Q: The target is the probable Fe(2+)-trafficking protein: MSRTVNCIKLGREAEGLDFPPLPGELGKRVYESVSKEAWQGWLRYQTMLINENRLSLADARARQYLASQLDAYFFGQGADAPAGYTPPQN

The starting nanobody is: EVQLVESGGGLVQPGGSLTLSCAASGFSISDYAMAWYRQAPGKKRELVAFINTEGGTFYMDSVKGRFTISRDNAKNSVYLQMNSLRAEDTAVYYCAAGDSEGGELSWGQGTLVTVSS

Modelled complex:
């Protein structure tokens, strides 16, 4: 099923997610406001956070941290960089 | 073959209640997030309720407090308890399964709920 959203990350209409990726109000906002393209960007960023911070998804604190980073990534004034992480310069 | 079959729809008066059922076959719902969507005449299909594999939920604001999604993995079924029904809840209700990457796996054929006095 294809749907279109005004993607908050891309700043344009784009193909939305077919299915919500997570529960709660955060999941609802993502479903309503985040495109497939932007979600893939988050998944790559999330992988980087997990690897650089050596997070375990079995750890509830790690999951809470990732949820806060997801929220900031899409809906904040930019996500905070994790401690000790420096993004590559373009 | 993967199938989702909705049932339990019907005609109900405002303020009434209905329970919708969704029976899955060809796969185990225990591995997937499940949701109910609805489509009213002339409107786009919209998410109503969502439940993940761990029981985490969210609801559309207009149904929060009135509708409850639940899952019974042993019966391979998902339910939507609808209370305090209103005319604006009239729609075809669809059950859907999906993965945690936002990908859709399957949809049912729908069950009609009509709320009218």
């Amino acid at each position: 099923m294809s749907r279109t959203v005004n993607c908050i990350k891309l700043g344009r209409e784009a193909e939305g997610l077919d299915f919500p990726p997570l529960p709660g109000e955060l999941g609802k906002r993502v479903y309503e406001s985040v495109s497939k393209e932007a979600w893939q960007g988050w998944l790559r960023y999330q992988t980087m956070l997990i690897n650089e911070n050596r997070l375990s998804l079995a750890d509830a604190r790690a999951r809470q941290y990732l949820a806060s980073q997801l929220d900031a990534y899409f809906f904040g004034q930019g996500a905070d960089a994790p401690a000790g992480y420096t993004p590559p310069q373009n | 073959e993967v199938q989702l079959v909705e049932s339990g729809g019907g005609l109900v008066q405002p303020g009434g209640s209905l329970t919708l059922s969704c029976a899955a076959s060809g796969f185990s719902i225990s591995d997937y997030a499940m949701a109910w969507y609805r489509q009213a005449p002339g409107k786009k299909r919209e998410l109503v309720a969502f439940i993940n594999t761990e029981g985490g939920t969210f609801y559309m604001d207009s149904v929060k407090g009135r509708f409850t999604i639940s899952r019974d993995n042993a019966k391979n079924s998902v339910y939507l308890q609808m209370n305090s029904l209103r005319a604006e809840d009239t729609a075809v209700y669809y059950c859907a399964a999906g993965d945690s990457e936002g990908g859709e796996l399957s949809w049912g054929q729908g069950t009609l709920v009509t709320v009218s006095s």

All structures and binding outcomes here are computed predictions, not measurements.

Does a candidate with the binder swaps p.Asn52Trp, p.Tyr59Asp and p.Ser100Ile retain, exceed or fall short of the starting design's binding?

A: It falls short in the prediction. In the parent, meaning the best design so far, CDR2's Asn52 rests against target Pro23, while Tyr59 and Ser100 only graze target Lys28 and Pro21, respectively. The candidate has no reliable pose, so its contacts are unknown. Tryptophan may be too bulky beside Pro23.

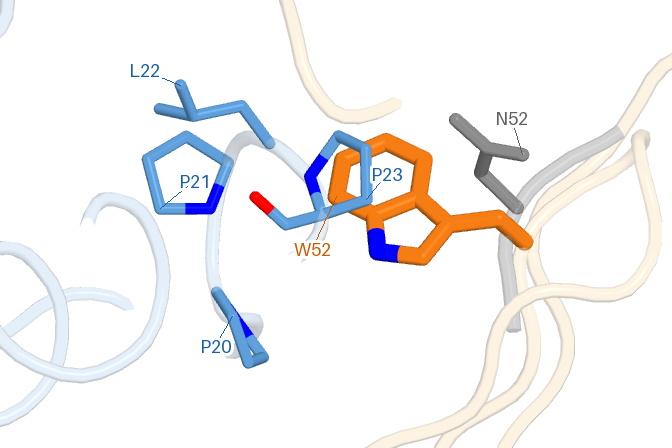
The p.Asn52Trp swap near target Pro20 to Pro23, with the old side chain gray, the new one orange and target residues blue. Throughout, dashed lines are the polar contacts of just the one model drawn; some don't hold up in repeat predictions, and the text doesn't count them.

Q: Would p.Gly56Pro with p.Ser100Arg be a step backward?

A: Yes, predicted binding worsens. Binder Gly56 and Ser100 only brush target Pro23 and Pro21, and the candidate cannot be placed with confidence, so contacts explain little. Proline might restrict a backbone shape that CDR2 needs.

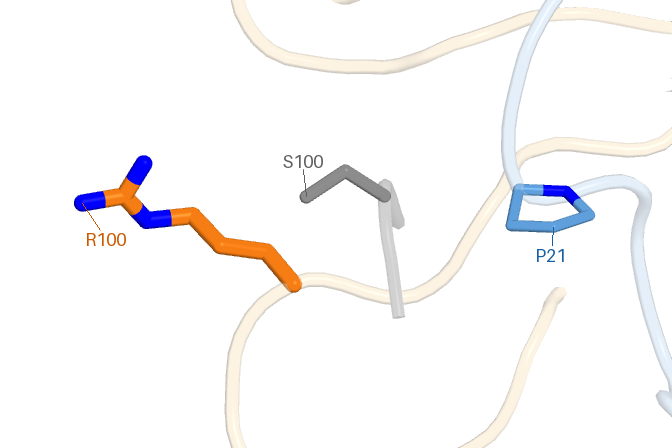
The p.Ser100Arg swap beside target Pro21, laid onto the parent's pose.

Q: Do p.Phe50Val and p.Phe58Tyr leave affinity intact?

A: No, predicted affinity drops. In the parent's CDR2, Phe50 lies against target Phe19, Pro20, Leu22 and Pro23, while Phe58 covers target Pro20, Pro23, Gly24, Gly27 and Lys28. No dependable pose emerges afterward. Valine would fill less of this largely nonpolar patch, and tyrosine adds a hydroxyl that may lack a partner.

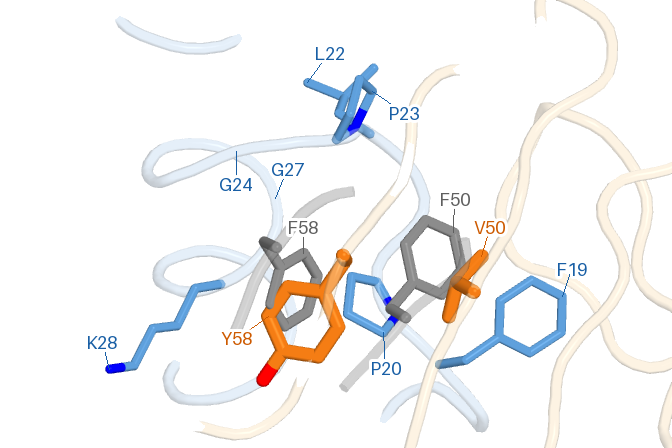
The p.Phe50Val and p.Phe58Tyr swaps, with target residues including Phe19, Pro20, Pro23 and Lys28.

Q: How does a candidate with p.Phe50Tyr and p.Gly102Phe compare with the parent?

A: Its modelled binding falls short, with no trustworthy pose. In the parent's CDR3, Gly102 forms backbone-to-backbone hydrogen bonds with target Asp18 and Phe19. A large side chain could disrupt that close approach, and a hydroxyl at binder position 50 may suit its nonpolar surroundings poorly.

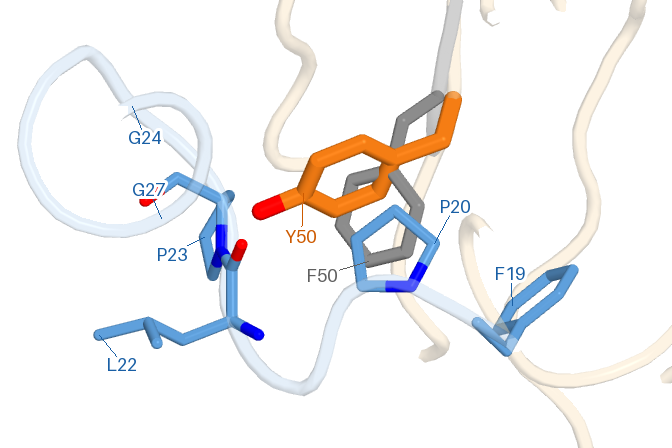
The p.Phe50Tyr swap on the parent's pose, near target Phe19, Pro20, Leu22 and Pro23.

Q: Would p.Phe50Arg with p.Ala96Val set the binder back?

A: Yes, binding is predicted to worsen. The new contacts are uncertain, but arginine would bring a charge to where the phenyl ring meets target Phe19 and Leu22, and burying charge is costly. Binder Ala96 only skims target Phe19, though the larger valine could also contribute.

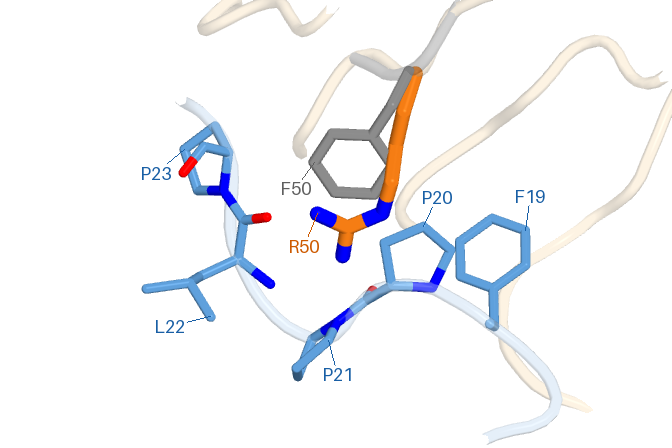
The p.Phe50Arg swap on the parent's pose, beside target Phe19 to Pro23.

Q: Does affinity hold with p.Phe50Leu and p.Gly102Asn?

A: No, computed affinity drops, and no convincing pose remains. Leucine is nonpolar but lacks the flat face that phenylalanine offers the target's prolines. Asparagine may instead disturb the backbone pairing with target Asp18 and Phe19. The two effects cannot be separated.

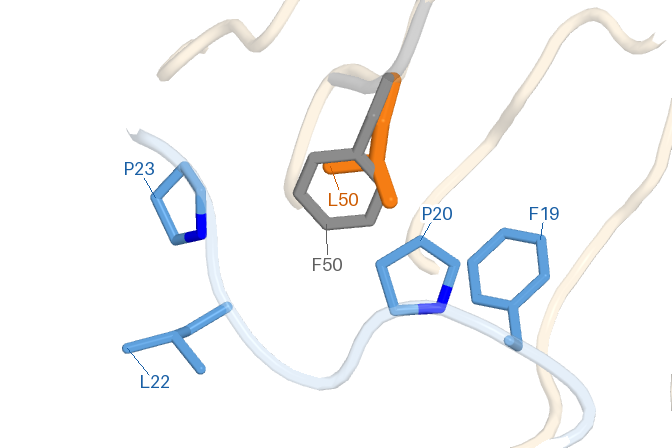
The p.Phe50Leu swap on the parent's pose, with target Phe19, Pro20, Leu22 and Pro23.

Q: Does a candidate with p.Ala33His and p.Asn52Asp match, exceed or trail the parent?

A: It exceeds the parent's predicted binding and takes its place. In CDR1, Ala33 contacts only target Phe19. His33 keeps that contact, reaches target Pro21 and hydrogen-bonds to its backbone. Asp52 sits against target Pro23 just as asparagine does. Elsewhere, binder Met60 gains contact with target Glu32, and binder Glu104 with target Phe19. Histidine's ability to both pack and hydrogen-bond is a plausible explanation, though the swaps come together.

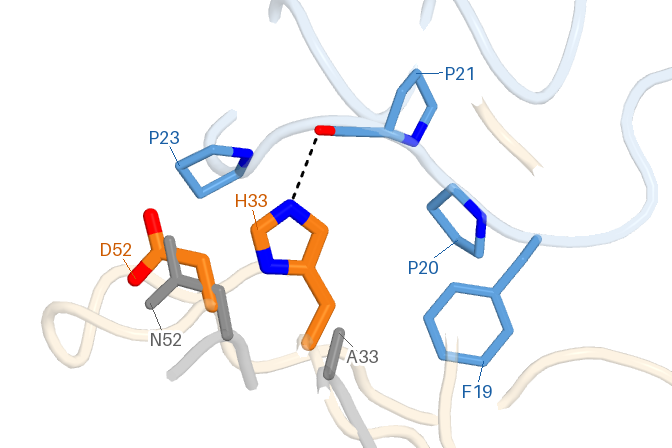
The p.Ala33His and p.Asn52Asp swaps with target Phe19, Pro20, Pro21 and Pro23.

Q: Would p.Asp52Asn, p.Glu101Tyr and p.Gly102Leu be a step backward?

A: Yes, a large one in predicted binding. The parent's Glu101 leans on target Leu43 and has a backbone hydrogen bond with target Trp39, while its Gly102 pairs with the backbone of target Phe19. The candidate has no reliable placement. Two bulky replacements may dislodge CDR3, and the reversion beside target Pro23 could matter too.

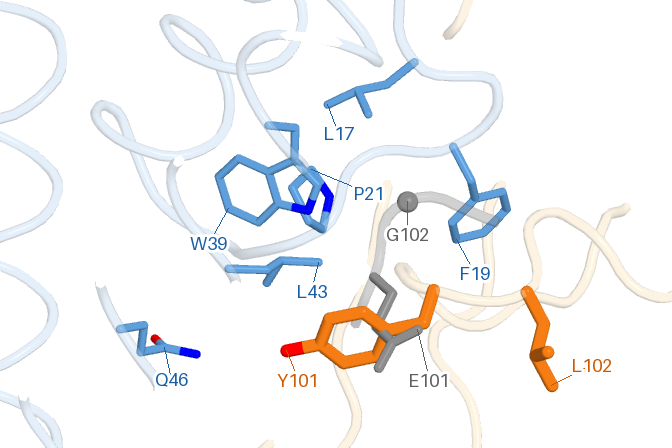
The p.Glu101Tyr and p.Gly102Leu swaps on the parent's pose, near target Phe19, Trp39 and Leu43.

Q: Do p.Asp52Asn and p.Gly98Ile leave affinity intact?

A: No, predicted affinity drops sharply, and the pose becomes uncertain. Binder Gly98 hardly meets target Phe19, but a branched side chain could reshape CDR3. Asn52 contacts target Pro23 in the starting design, which makes isoleucine the likelier cause without proving it.

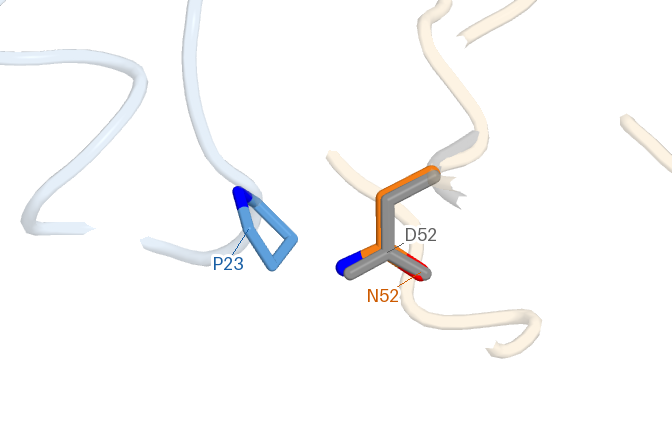
The p.Asp52Asn swap beside target Pro23, laid onto the parent's pose.

Q: Where do p.Asp52Leu, p.Asp99Pro and p.Gly102Met put binding relative to the parent?

A: Far short of it in the prediction, with no credible pose. Binder Asp99 lightly touches target Phe19, Pro20 and Pro21. Proline there and methionine at 102 could distort the loop that pairs with the target's backbone, while leucine removes a charged group beside target Pro23.

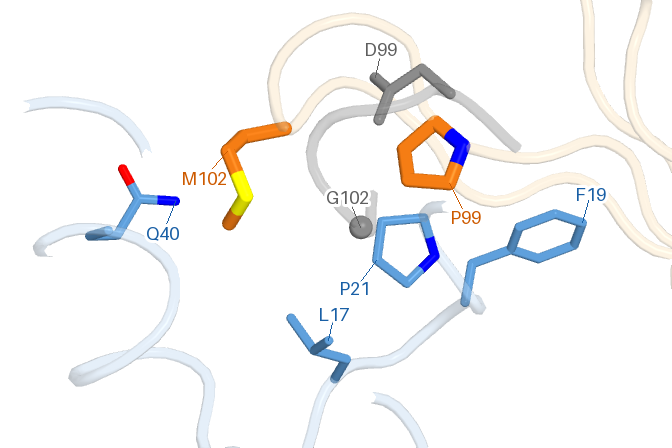
The p.Gly102Met and p.Asp99Pro swaps on the parent's pose, with target Leu17, Phe19, Pro21 and Gln40.

Q: Would p.Gly56Ile, p.Ala96Met and p.Asp99Glu lose ground?

A: Yes, modelled binding worsens greatly. All three parent residues make only glancing contact with the target loop from Phe19 to Pro23, and the new pose is unresolved, so contacts give no clear reason. Each swap adds bulk, which may disturb the binder's own loops.

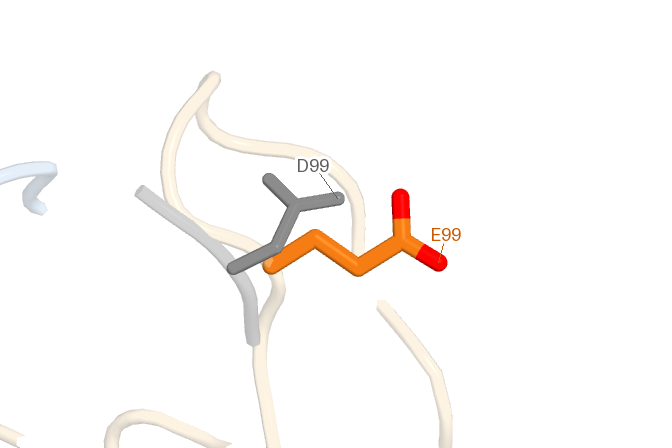
The p.Asp99Glu swap on the parent's pose, with no target residue close enough to draw.

Q: Is affinity preserved with p.Phe50Leu and p.Tyr59Arg?

A: No, it is predicted to fall steeply, leaving no dependable pose. Leucine again removes the ring lying against target Phe19, Pro20, Leu22 and Pro23, this time with binder Gly102 untouched. Arginine may add repulsion, since the tyrosine it replaces grazes target Lys28.

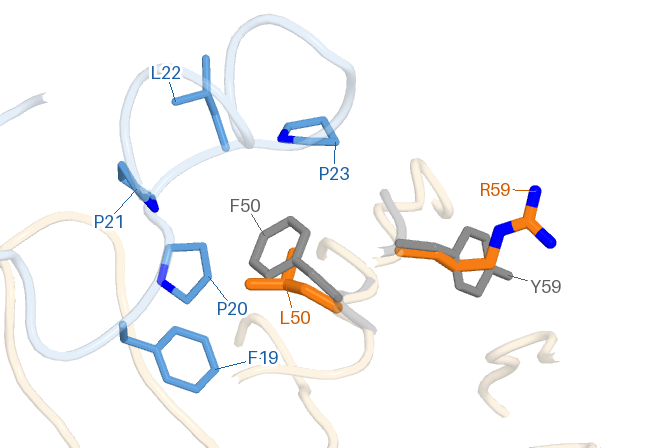
The p.Phe50Leu and p.Tyr59Arg swaps on the parent's pose, with target Phe19 to Pro23.

Q: Does a candidate with p.Phe58Leu, p.Ser100Asp and p.Glu104Ala retain, exceed or fall short of the parent's binding?

A: It exceeds it in the prediction and becomes the parent. Leu58 keeps contact with target Pro20, Gly27 and Lys28 but gives up Pro23 and Gly24, and binder His33 loses its packing against target Pro21. Asp100, like serine, only brushes target Pro21 and Trp39. Ala104 makes less contact than glutamate, but removes a negative charge close to target Asp18. Relief of that repulsion may outweigh the lost packing.

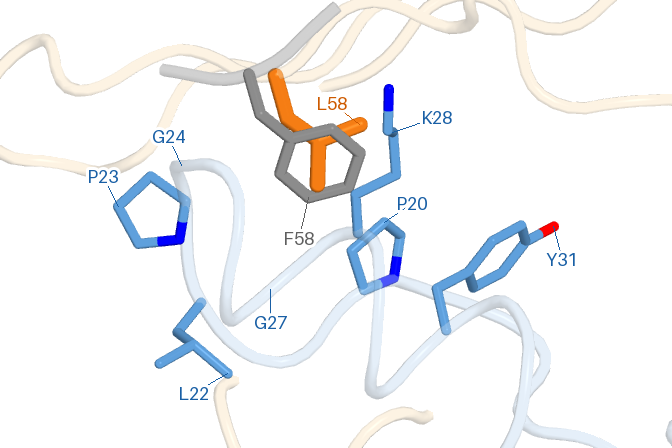
The p.Phe58Leu swap, with target residues including Pro20, Pro23, Gly24, Gly27 and Lys28.

Q: Would p.His33Ala with p.Gly102Leu be a step backward?

A: Yes, computed binding worsens. Ala33 still meets target Phe19 but cannot supply histidine's hydrogen bond to target Pro21. Leu102 has no lasting contact, so the backbone bonds to target Asp18 and Phe19 disappear, and binder Glu101 leaves target Leu43. Either swap could account for the decline.

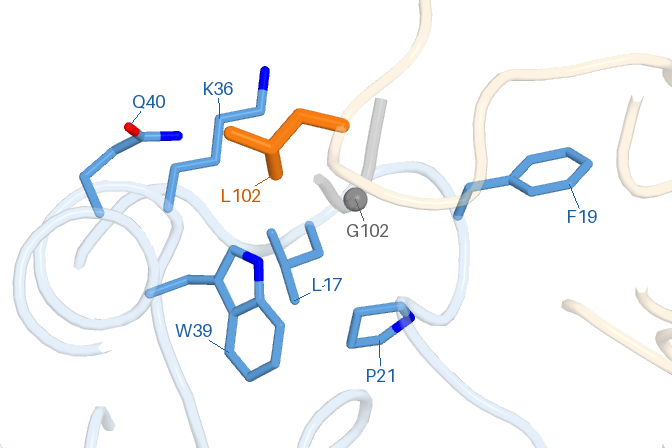
The p.Gly102Leu swap, with target residues including Leu17, Phe19, Pro21 and Trp39.

Q: Do p.Leu58Phe and p.Gly103Asn leave affinity unchanged?

A: No, predicted affinity actually increases, and both swaps carry forward. The restored Phe58 regains target Pro23 and Gly24. Binder His33 again packs against target Pro21 and binder Ala104 settles onto target Phe19, although binder Met60 loses contact with target Lys28. Asn103 only skims Phe19, so the ring's wider coverage is the more evident explanation, though neither swap is tested alone.

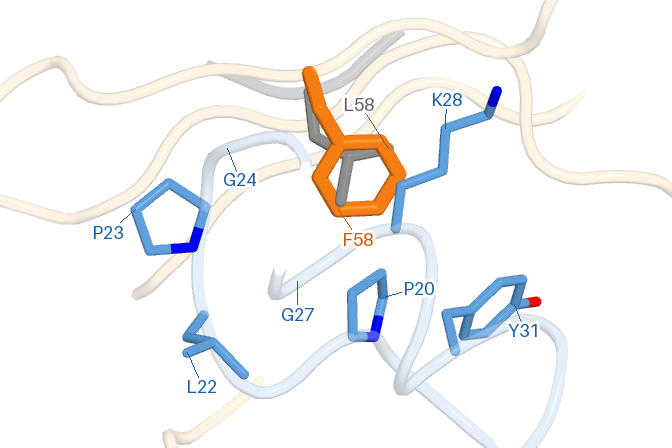
The p.Leu58Phe swap, with target residues including Pro20, Pro23, Gly24 and Lys28.

Q: Does a candidate with p.Glu101Trp, p.Asn103Leu and p.Ala104Arg match, beat or trail the parent?

A: It trails far behind in modelled binding. Trp101 keeps target Leu43 and adds target Leu57, and Leu103 packs against target Phe19. However, Arg104 finds no stable partner, despite being opposite in charge to target Asp18. Binder Gly102 loses its backbone bond to Asp18, and binder His33 its packing against target Pro21. The added nonpolar contacts may come at the expense of the loop's fit.

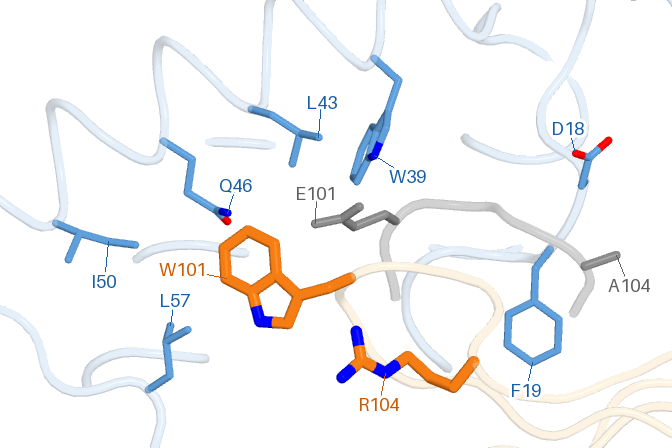
The p.Glu101Trp and p.Ala104Arg swaps, with target residues including Asp18, Phe19, Leu43 and Leu57.

Q: Would p.Ala97Tyr with p.Ala104His set the binder back?

A: Yes, predicted binding worsens. Tyr97 grazes target Phe19 and His104 rests against it, much as the alanines do. But binder Gly102 loses its backbone bond to target Asp18, and binder Asp61 comes near the like-charged target Glu32. The larger side chains may shift how the binder sits.

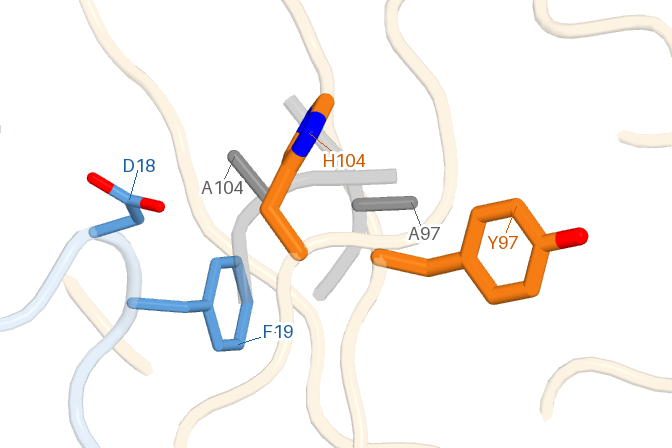
The p.Ala104His and p.Ala97Tyr swaps with target Asp18 and Phe19.

Q: Which design ranks best overall?

A: The candidate made by p.Leu58Phe and p.Gly103Asn, which is predicted to bind far better than the start. Its net swaps are p.Ala33His, p.Asn52Asp, p.Ser100Asp, p.Gly103Asn and p.Glu104Ala.

Its sequence is: EVQLVESGGGLVQPGGSLTLSCAASGFSISDYHMAWYRQAPGKKRELVAFIDTEGGTFYMDSVKGRFTISRDNAKNSVYLQMNSLRAEDTAVYYCAAGDDEGNALSWGQGTLVTVSS

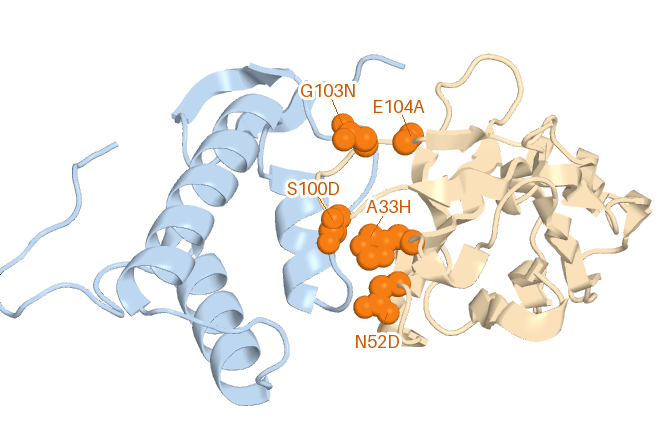
The final complex, with the target pale blue, the binder pale orange and side chains that differ from the start as orange spheres.

Q: What does this target want from a binder?

A: The predictions favor rings around the target loop from Phe19 to Pro23: phenylalanine at binder positions 50 and 58, and histidine at 33, accompanied by Asp52. They also favor backbone pairing, from binder Gly102 to target Asp18 and Phe19 and from binder Thr57 to target Gly24, plus a small, neutral residue at 104. In the framework, Tyr37 hydrogen-bonds to the backbone of target Asp18, Leu47 meets target Pro20 and Tyr31, and Asp61 forms a salt bridge with target Lys28.

They disfavor replacing binder Phe50 or Gly102, placing negative charge beside target Asp18, and loading CDR3 with bulky side chains. Every candidate combines swaps, so these preferences for individual positions remain inferences.